# Reading a binder interface on a Chloroflexota antitoxin, one round at a time

The target is an antitoxin from Chloroflexota, a phylum of bacteria; the sequence used here may be one domain of the full protein. Antitoxins of this kind typically hold a partner toxin in check.

Target sequence: MPKTIEIKEAKARYALPLDEAQLAEEPLIVEREGKPIAAIIPYREYQKFIEWQRRERATTWQEEQERLLHKEIAAFERMKPDLLNTHKGKQVAILNGQVVDSDEDKRALAKRVYAKYGYRTILMTEVRESPRVYRIDSPEVKR

The binder is a minibinder, a single small protein of 77 residues.

Starting binder sequence: MSNYEKLLATIAENLGLTEEQYEILIEKLGPEIKEFLKEYAKEIGMEPEELSDFIIGQFADRIIVELDDEIEKILKQ

In silico complex, binder last:
């Protein structure tokens, strides 16, 4: 059960007898008017919390980017039968469910698209009947 | 495989590089691409190895644009 202390505002100076080993076993809860307002924990535990929080934010951001890209992939798959008739073998750029540019050359496509729309989630992919197959003795990258 | 290595492989695949061109990419541009990856991860609050494969794929396209002039030199090999 966590230990608690009550802060009273009438003191000019306040000294806490802190033992790192005791804090490692149980946090010290700071209260004001019976309400918990802070916890005193070992600095190492604070570092773990900050790192966990950063990783949670990073994970959330990546999940949103993947969700956005999956929407563009779904749009591509819906358009693919038509694109195979008009853009077969070309690279297409898909933004907000629409083909916004195409080129035989991936470099030329990427240059124009990023110049016009900025660096945002845009699907740039080749129009093929089936995805390319990667060899086992090469680095494998999923699309 | 590290995300740096995945990034290089993705760039090489997207550009259709030969093995010789890929070796030149690694030698000439590898250090700069590694620094771009570090800066990108830092800007979004991540370590390079925390980036998903989807994010690496998107970033590969950005690198192709950022290093267009240098890549042009490699493609002329």
């Amino acid at each position: 059960m966590p230990k608690t202390i009550e802060i009273k505002e009438a003191k000019a100076r306040y000294a806490l007898p802190l033992d790192e080993a005791q804090l490692a076993e149980e946090p010290l809860i700071v209260e004001r008017e019976g309400k918990p307002i802070a916890a005193i924990i070992p600095y190492r535990e604070y570092q773990k919390f900050i790192e966990w929080q950063r990783r949670e934010r990073a994970t959330t951001w990546q999940e949103e980017q993947e969700r956005l890209l999956h929407k563009e992939i779904a749009a591509f798959e819906r358009m693919k039968p038509d694109l195979l008739n008009t853009h077969k073998g070309k690279q297409v750029a898909i933004l907000n469910g629409q083909v916004v540019d195409s080129d035989e050359d991936k470099r030329a496509l990427a240059k124009r698209v990023y110049a016009k729309y900025g660096y945002r989630t845009i699907l740039m992919t080749e129009v093929r009947e089936s995805p390319r197959v990667y060899r086992i003795d090469s680095p494998e990258v999923k699309r | 495989m590290s995300n740096y290595e995945k990034l290089l492989a993705t760039i090489a695949e997207n550009l259709g590089l030969t093995e010789e061109q890929y070796e030149i990419l690694i030698e000439k541009l590898g250090p700069e691409i590694k620094e771009f990856l570090k800066e990108y991860a830092k800007e979004i609050g991540m370590e390079p190895e925390e980036l998903s494969d989807f994010i690496i794929g998107q970033f590969a396209d950005r690198i192709i644009v950022e290093l267009d002039d240098e890549i042009e030199k490699i493609l002329k090999q």

The site on the target is mostly helical. One stretch offers E51, R54, R55, A58, W61, Q62, Q65, E66, L69, H70 and I73; another offers K106, R107, A110, K111 and Y114. Loops add Y119, R120, T121, I122, Y134, I136, D137 and P139, and M124 sits in a strand. So the surface mixes positive charge, exposed aromatic rings and greasy patches.

The binder meets it with three regions: its first helix (around E13 and L15), a loop (I44 to S52) and its long third helix (F54 to L75). Both the structures and the verdicts below come from computation; nothing here has been measured at the bench. Each round alters the best design so far, called the parent.

## Round 1: A9K/L51Q/R62P/E72D

A9, on the binder's first helix, has no lasting contact with the target, and L51, in the loop, only grazes the target's Q62. On the third helix, R62 packs on the target's Y119 and E72 forms a salt bridge with its R107.

The set is predicted to be strongly deleterious, so the parent stays. The contacts do not show why: P62 packs on Y114 and Y119, D72 keeps the salt bridge, Q51 still grazes Q62, and K9 touches nothing steadily. Proline is generally awkward inside a helix, which may be one cost, but the four replacements cannot be separated.

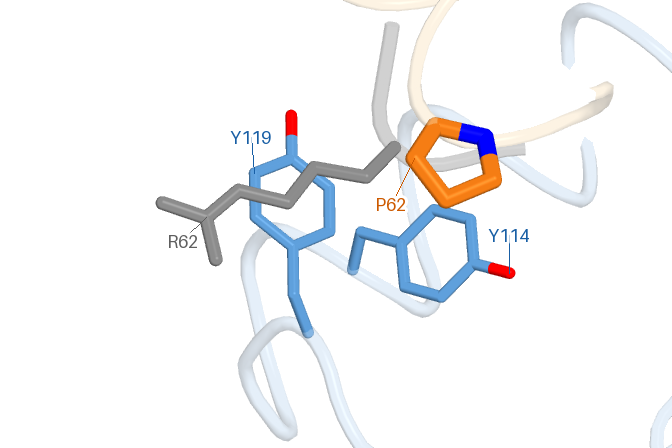
Close-up of R62P, with the old side chain in gray, the new one in orange and the target's Y114 and Y119 in blue. Each close-up shows one of several predicted models, with close polar atoms joined by dashes; only those that persist from model to model count as bonds in the text.

## Round 2: I55Q

This single replacement is on the binder's third helix, where I55 packs against the target's W61, Q62 and Q65.

By the score, the variant is far inferior, and I55 is kept. Q55 gains a hydrogen bond to the target's Q62 and still packs on it, but contact with W61 and Q65 goes, as does the backbone hydrogen bond from the binder's S52 to Q62. The likely reason is polarity: glutamine is a poorer partner than isoleucine for the ring of W61.

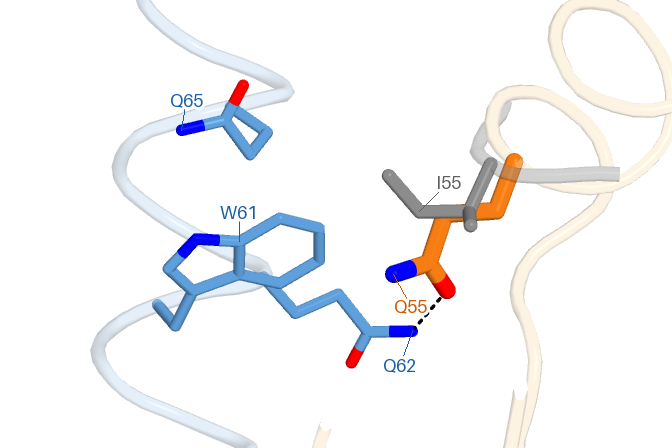
Close-up of I55Q, with the target's W61, Q62 and Q65.

## Round 3: E13Q/M46Y/D61Q/E66A

E13 hydrogen-bonds to the target's Y134 and packs on it. M46, in the loop, packs on A58 and Q62. D61 pairs with the charge of K106 and packs on Y114, while E66 hydrogen-bonds to Y119 and packs on it.

Together these are predicted to be highly deleterious, and none is carried forward. Y46 does well on paper, packing on A58 and Q62 and hydrogen-bonding to both, through the backbone of A58. Elsewhere there are losses: Q13 and A66 have no steady contact, and Q61 keeps Y114 but not the salt bridge. A plausible reading is that the small, nonpolar A66 cannot replace what E66 gives Y119, though its share of the loss is unknown.

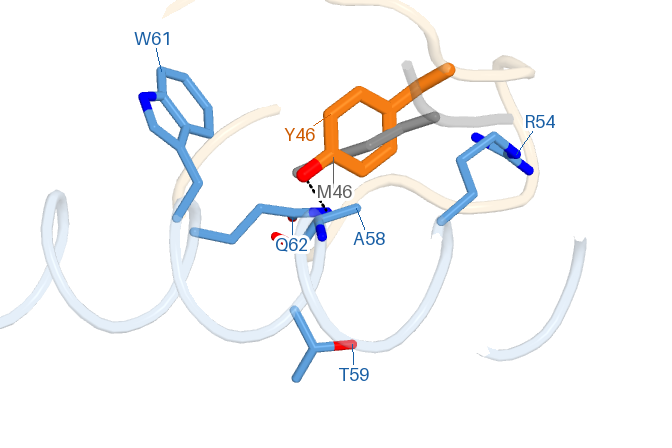
Close-up of M46Y, with the target's R54, A58, T59, W61 and Q62.

## Round 4: T10I/E13A/I55Q/D68E

T10 has no steady target contact. E13 holds Y134 by a hydrogen bond and packing, and I55 covers W61, Q62 and Q65. D68, on the third helix, forms salt bridges with the target's R107 and K111, packs on K111, and adds a backbone hydrogen bond to R107.

The score puts this variant far below the parent, which remains in place. The model does not settle on a trustworthy arrangement of the two proteins, so there are no new contacts to interpret. I55Q also fared badly alone, which makes it a likely contributor here; the other three remain unresolved.

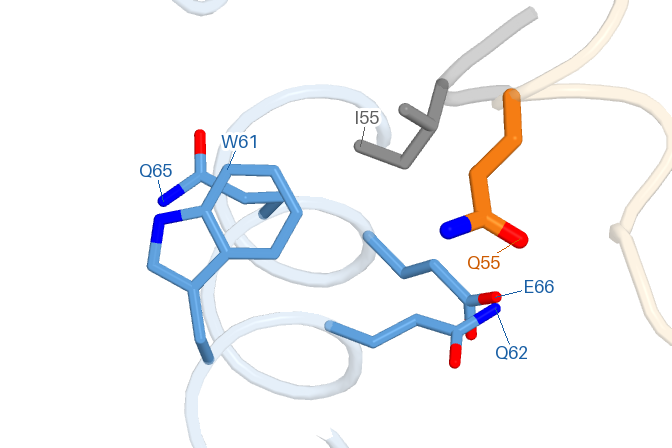
Close-up of I55Q, with the target's W61, Q62, Q65 and E66.

## Round 5: M1L/E13M/E50P/E66W

M1 makes no steady contact. E13 and E66 each hydrogen-bond to a target tyrosine and pack on it, Y134 and Y119 respectively. E50, in the loop, forms salt bridges with R54 and R55 and a backbone hydrogen bond to Q62, despite sitting near the like-charged E51.

The outcome is predicted to be deleterious by a wide margin, and the parent is unchanged. L1 now packs on I136, and M13 still packs on Y134 without the hydrogen bond. W66 has only slight contact with Y119, and P50 only slight contact with Q62. Uncharged proline cannot pair with the two arginines, which probably hurts, but the round does not isolate it.

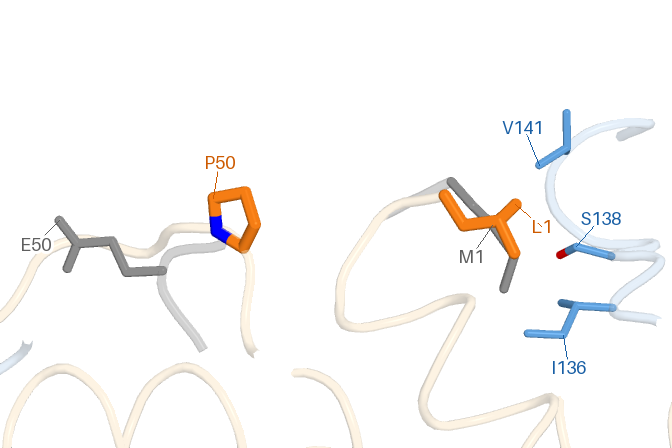
Close-up of E50P and M1L, with the old binder laid onto the new pose and the target's I136, S138 and V141.

## Round 6: T10I/M46D/D68E/E72Y

T10 is again a position without steady contact. M46 packs on A58 and Q62, D68 pairs with R107 and K111, and E72 forms its own salt bridge with R107.

This combination is inferior by the score, plainly though not drastically, and the parent holds. D46 keeps A58 but loses Q62. E68 keeps its salt bridge with K111 and loses the one with R107, while Y72 has no steady contact. R107 therefore loses both of its acidic partners, a likely cost because tyrosine carries no charge to offer it. The binder's D61 and L75 also lose their contacts with K106 and R107.

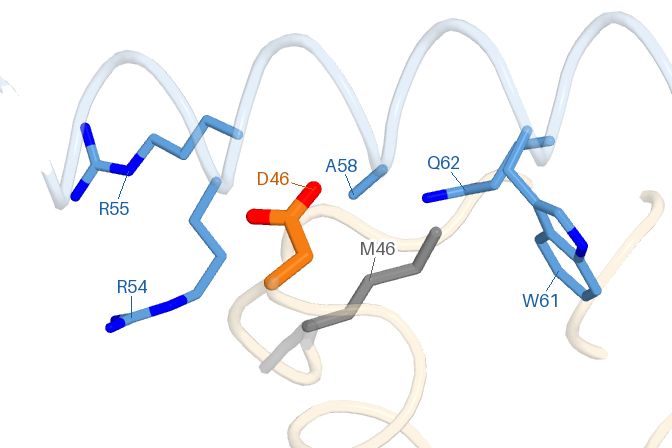
Close-up of M46D, with the target's R54, R55, A58, W61 and Q62.

## Round 7: I44L/I64M/D68K/E72Y

I44, in the loop, packs on the target's W61, and I64, on the third helix, packs on R107. D68 and E72 both supply negative charge to R107, and D68 also reaches K111.

The variant is predicted to be far worse than the parent and is set aside. No dependable pose comes with it, so its contacts cannot be read. Charge offers a reasonable suspicion: D68K puts a positive side chain where the target already presents R107 and K111. The other three replacements could also contribute.

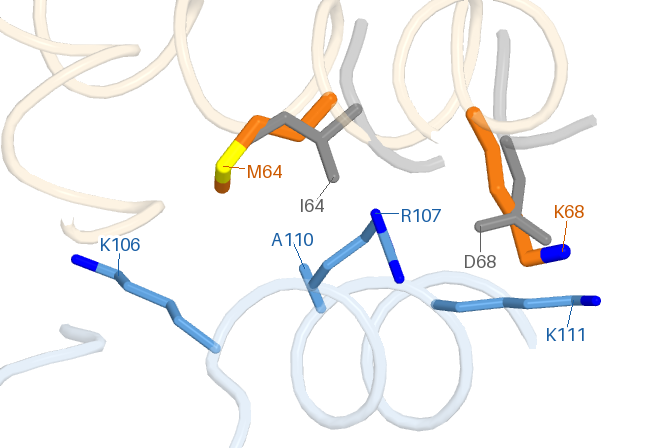
Close-up of D68K and I64M, with the target's K106, R107, A110 and K111.

## Round 8: N14S/I44P/E47K/G57E

N14, on the first helix, only grazes K106. I44 packs on W61, E47 lightly touches R54, and G57, on the third helix, has no steady target contact.

Taken together, the four are predicted to be beneficial. All are carried forward, and this variant becomes the parent. S14 now hydrogen-bonds to K106, P44 still packs on W61, and the binder's A12 gains a backbone hydrogen bond to Y134. Not everything improves: K47 sits near the like-charged R54, and E50 loses its salt bridge with R55. The new polar contact at S14 may help, but credit belongs to the set.

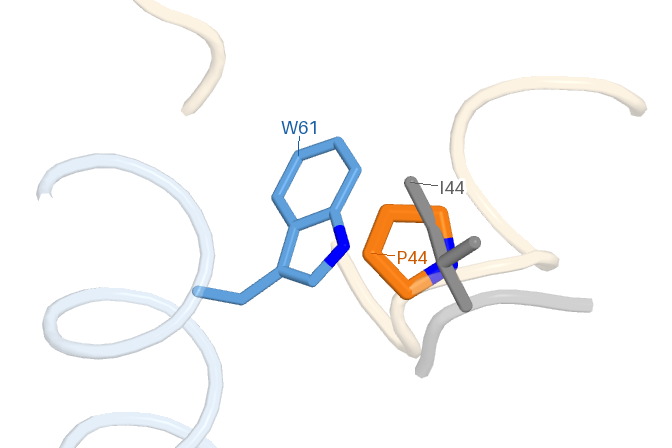
Close-up of I44P, with the target's W61.

## Round 9: M46E/P48R/R62N/D68P

In the new parent, M46 packs on A58, W61 and Q62, and R62 packs on Y114 and Y119. D68 keeps its salt bridges with R107 and K111 and its backbone hydrogen bond to R107. P48 touches nothing steadily.

By the score this is a much inferior design, and none of it is kept. Its predicted placement is too uncertain to yield contacts. One sensible inference is that uncharged P68 cannot supply the charge that D68 offers R107 and K111, but nothing here separates that from the other three changes.

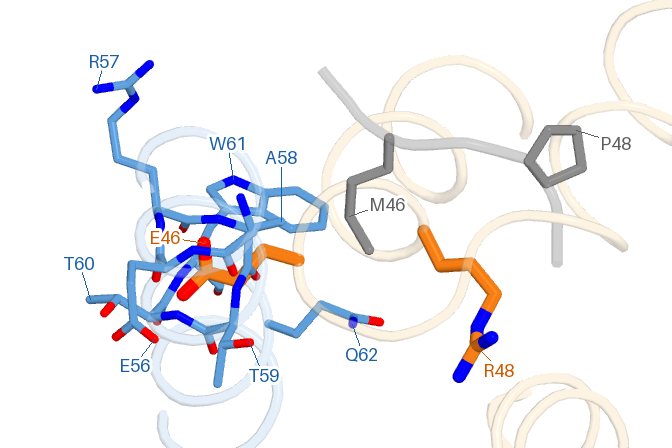
Close-up of M46E and P48R, with the variant laid onto the earlier design's pose and the target's R55 through Q62.

## Round 10: D61N

D61 sits on the binder's third helix, forming a salt bridge with the target's K106 and packing on Y114. The replacement is nearly the same size but has no charge.

It is predicted to be beneficial, so N61 joins the four replacements already carried and the parent is updated. N61 still packs on Y114, while the salt bridge is gone. Nearby, the binder's Q58 now packs on T121 and again hydrogen-bonds to the backbone of I122. Losing a salt bridge would not normally suggest a gain, and the contacts do not fully explain this one.

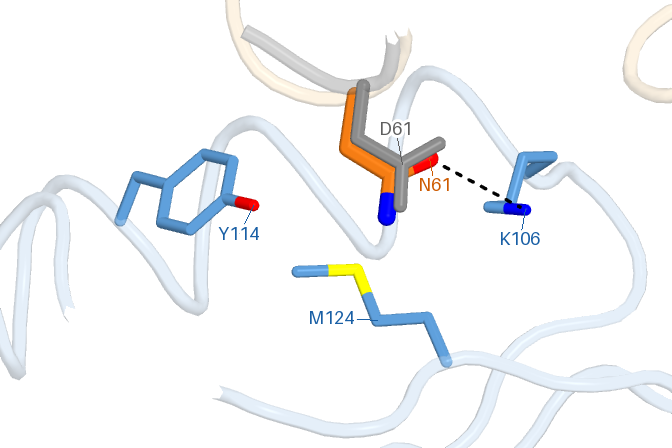
Close-up of D61N, with the target's K106, Y114 and M124.

## Round 11: F54G

F54 opens the third helix and packs its ring on the target's E66, L69 and H70. Glycine removes the whole side chain.

The change is predicted to be neutral, and the parent keeps F54. G54 barely reaches L69, and several contacts elsewhere disappear, including the packing of the binder's Y22 on I136 and the backbone hydrogen bond from L17 to Y134. So much lost contact would suggest a penalty, and the contacts do not explain why none appears.

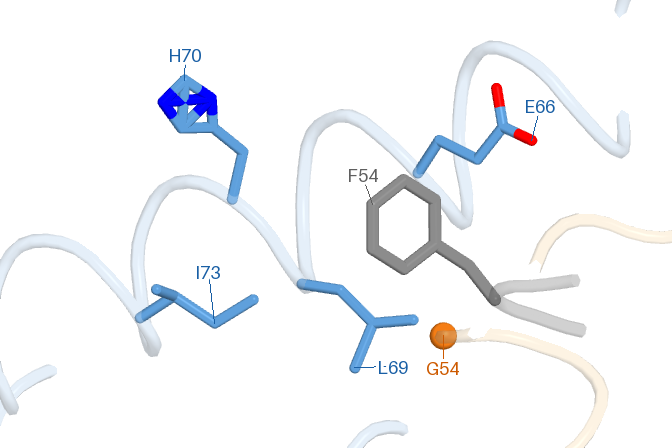
Close-up of F54G, with the target's E66, L69, H70 and I73.

## Round 12: S14W/E50V/E72F/L75A

S14 hydrogen-bonds to K106. E50 forms a salt bridge with R54 and a backbone hydrogen bond to Q62. E72 pairs with R107 and packs on it, and L75 packs on the same arginine.

The set is predicted to be severely deleterious, leaving the parent as it was. The modelled complex is not reliable enough to describe new contacts. Two of the replacements, E50V and E72F, remove negative charges that face arginines, which is a likely part of the problem but not a proven one.

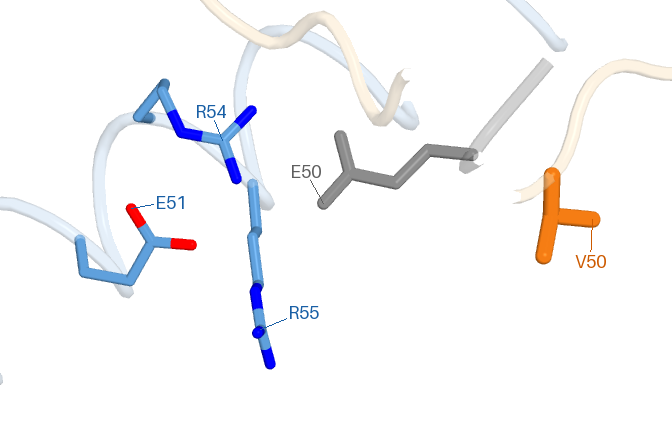
Close-up of E50V, with the variant laid onto the earlier design's pose and the target's E51, R54 and R55.

## Round 13: M46V

This round tests the loop position alone. M46 packs on the target's A58 and W61, and valine is also nonpolar but shorter.

The shorter side chain is far inferior by the score, and M46 stays. V46 merely brushes Q62, and the binder shifts on the target. P44 loses W61, Y22 loses I136, and L17 loses its backbone hydrogen bond to Y134; F54 gains I73 in exchange. Size is the probable reason: valine is too short to fill the space methionine occupies against A58 and W61.

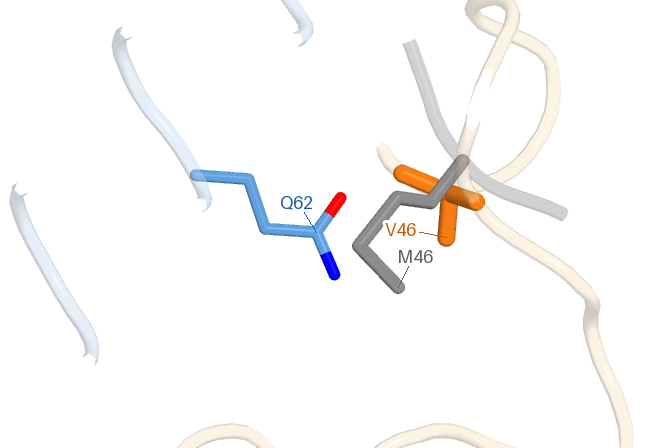
Close-up of M46V, with the old binder laid onto the new pose and the target's Q62.

## Round 14: D68W

D68, now changed by itself, forms salt bridges with R107 and K111 and a backbone hydrogen bond to R107. Tryptophan is large, aromatic and uncharged.

The prediction is strongly deleterious, and D68 is retained. W68 packs on R107 and A108, but both salt bridges and the backbone hydrogen bond are lost. Contacts at L17, Q58 and L75 weaken or vanish too. The simplest inference is that packing by a neutral ring does not make up for the lost negative charge between two basic residues.

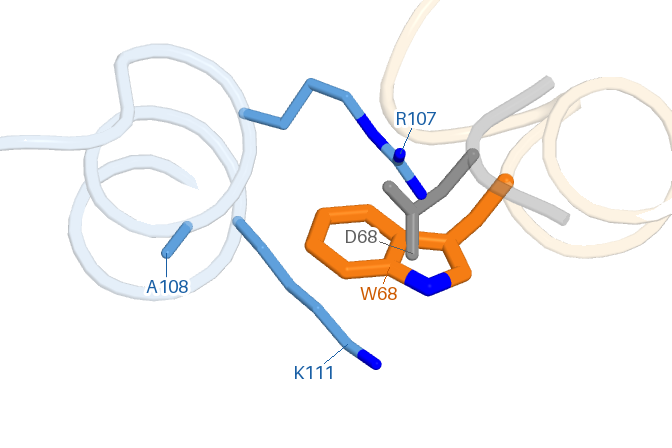
Close-up of D68W, with the target's R107, A108 and K111.

## Round 15: E13H/L15Y/Y22K/E50A

E13 packs on Y134, L15 on R107, and Y22, on the second helix, on I136 and P139. E50 pairs with R54 and makes its backbone hydrogen bond to Q62.

This variant is predicted to be much worse, and the parent is untouched. Y15 still packs on R107, but H13, K22 and A50 have no steady contact. The pose shifts, costing P44 its packing on W61, while E57 gains a salt bridge with K106. Swapping an aromatic ring for a charged chain at Y22 suits the greasy I136 and P139 poorly, a likely contributor among several.

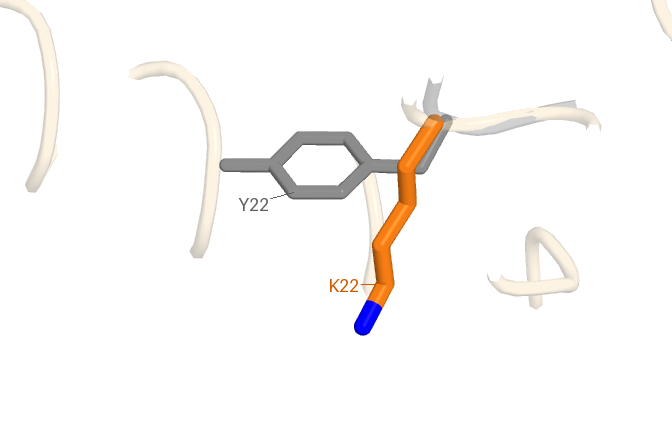
Close-up of Y22K, with the old binder laid onto the new pose and no target residue close enough to be drawn.

## Round 16: E50R/F54L/R62L/V65I

E50 pairs with R54, F54 packs on E66, L69 and H70, and R62 packs on Y114 and Y119. V65, on the third helix, packs on A110, K111 and Y114.

The combination falls far short of the parent by the score, and nothing is carried forward. I65 and L62 keep the contacts of the residues they replace, and L54 packs on L69, H70 and I73. R50, however, has no steady contact, and the pose shifts, with E13, L17 and Y22 losing theirs. Reversing the charge at position 50, close to the target's R54, is a plausible cause, though not an isolated one.

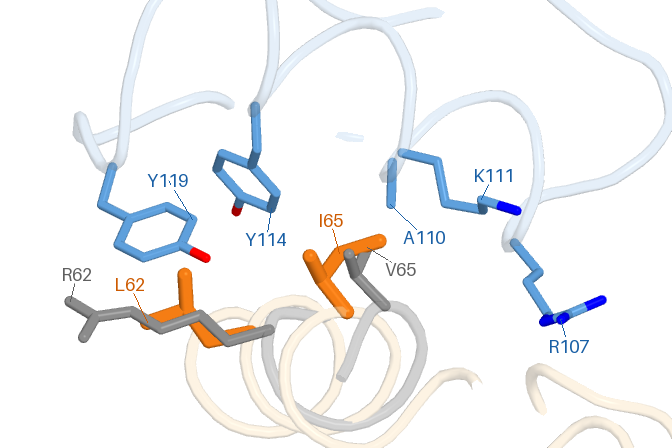
Close-up of V65I and R62L, with the target's R107, A110, K111, Y114 and Y119.

## Round 17: Y22F/Q58E/R62N/D68N

Y22 packs on I136 and P139. Q58 packs on T121 and hydrogen-bonds to the backbone of I122. R62 packs on Y114 and Y119, and D68 pairs with R107 and K111.

These replacements are predicted to be deleterious by a large margin, and the parent stands. The binder now sits differently on the target: E58 forms a salt bridge with R143, N62 engages K106, N68 hydrogen-bonds to Y134, and F22 has no steady contact. Because N68 is uncharged, it cannot restore the salt bridges of D68, which may matter here. The changed pose prevents a finer assignment.

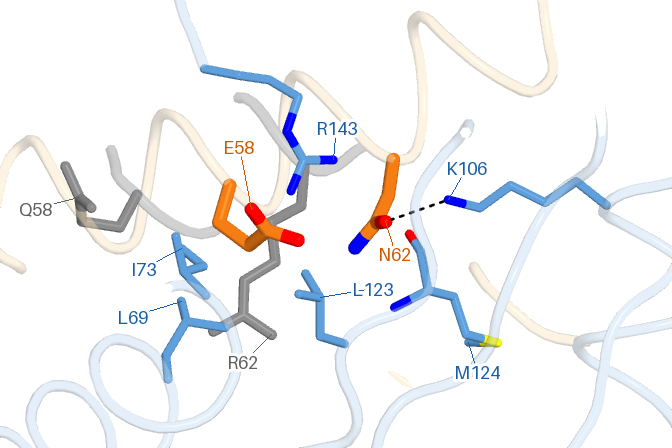
Close-up of Q58E and R62N, with the old binder laid onto the new pose and the target's L69, I73, K106, L123, M124 and R143.

## The best design

The best design is the parent from round 10: the starting binder with N14S/I44P/E47K/G57E and D61N. It is predicted to be better than the start, with a confidently modelled interface.

Final binder sequence: MSNYEKLLATIAESLGLTEEQYEILIEKLGPEIKEFLKEYAKEPGMKPEELSDFIIEQFANRIIVELDDEIEKILKQ

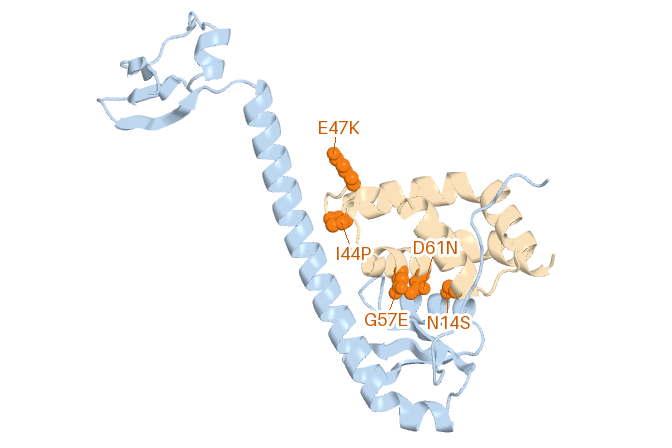
The whole final complex, with the target in pale blue, the binder in pale orange and the side chains that differ from the start shown as orange spheres.

## What this target wants from a binder

The clearest lessons come from single replacements. At position 55, the predictions favor a greasy side chain against the target's W61, Q62 and Q65; glutamine is a poor substitute. At 46, they favor methionine's length against A58 and W61, since valine falls short. The polar or acidic choices there also sat in losing sets, but with company. At 68, they favor aspartate, facing R107 and K111. Tryptophan fails alone, and every set that altered this residue also lost.

Position 61 is a caution against counting salt bridges: asparagine is predicted to beat aspartate beside K106 and Y114. Position 54 is another, because removing the phenylalanine ring costs nothing by the score.

Other advice is more tentative. Keeping acids at 50 and 72, near R54 and R107, is sensible, as is keeping Y22 against I136 and P139. Changes at these positions appeared only in losing groups, so their individual costs are unknown. The same holds for E13 near Y134 and R62 near Y114 and Y119. Serine at 14, proline at 44, lysine at 47 and glutamate at 57 are favored as a group, not one by one.

Overall, the predictions favor a binder that lays nonpolar side chains over the W61 patch and sets negative charge against R107 and K111. What to avoid is a polar side chain at 55, a short one at 46, and the loss of the acid at 68.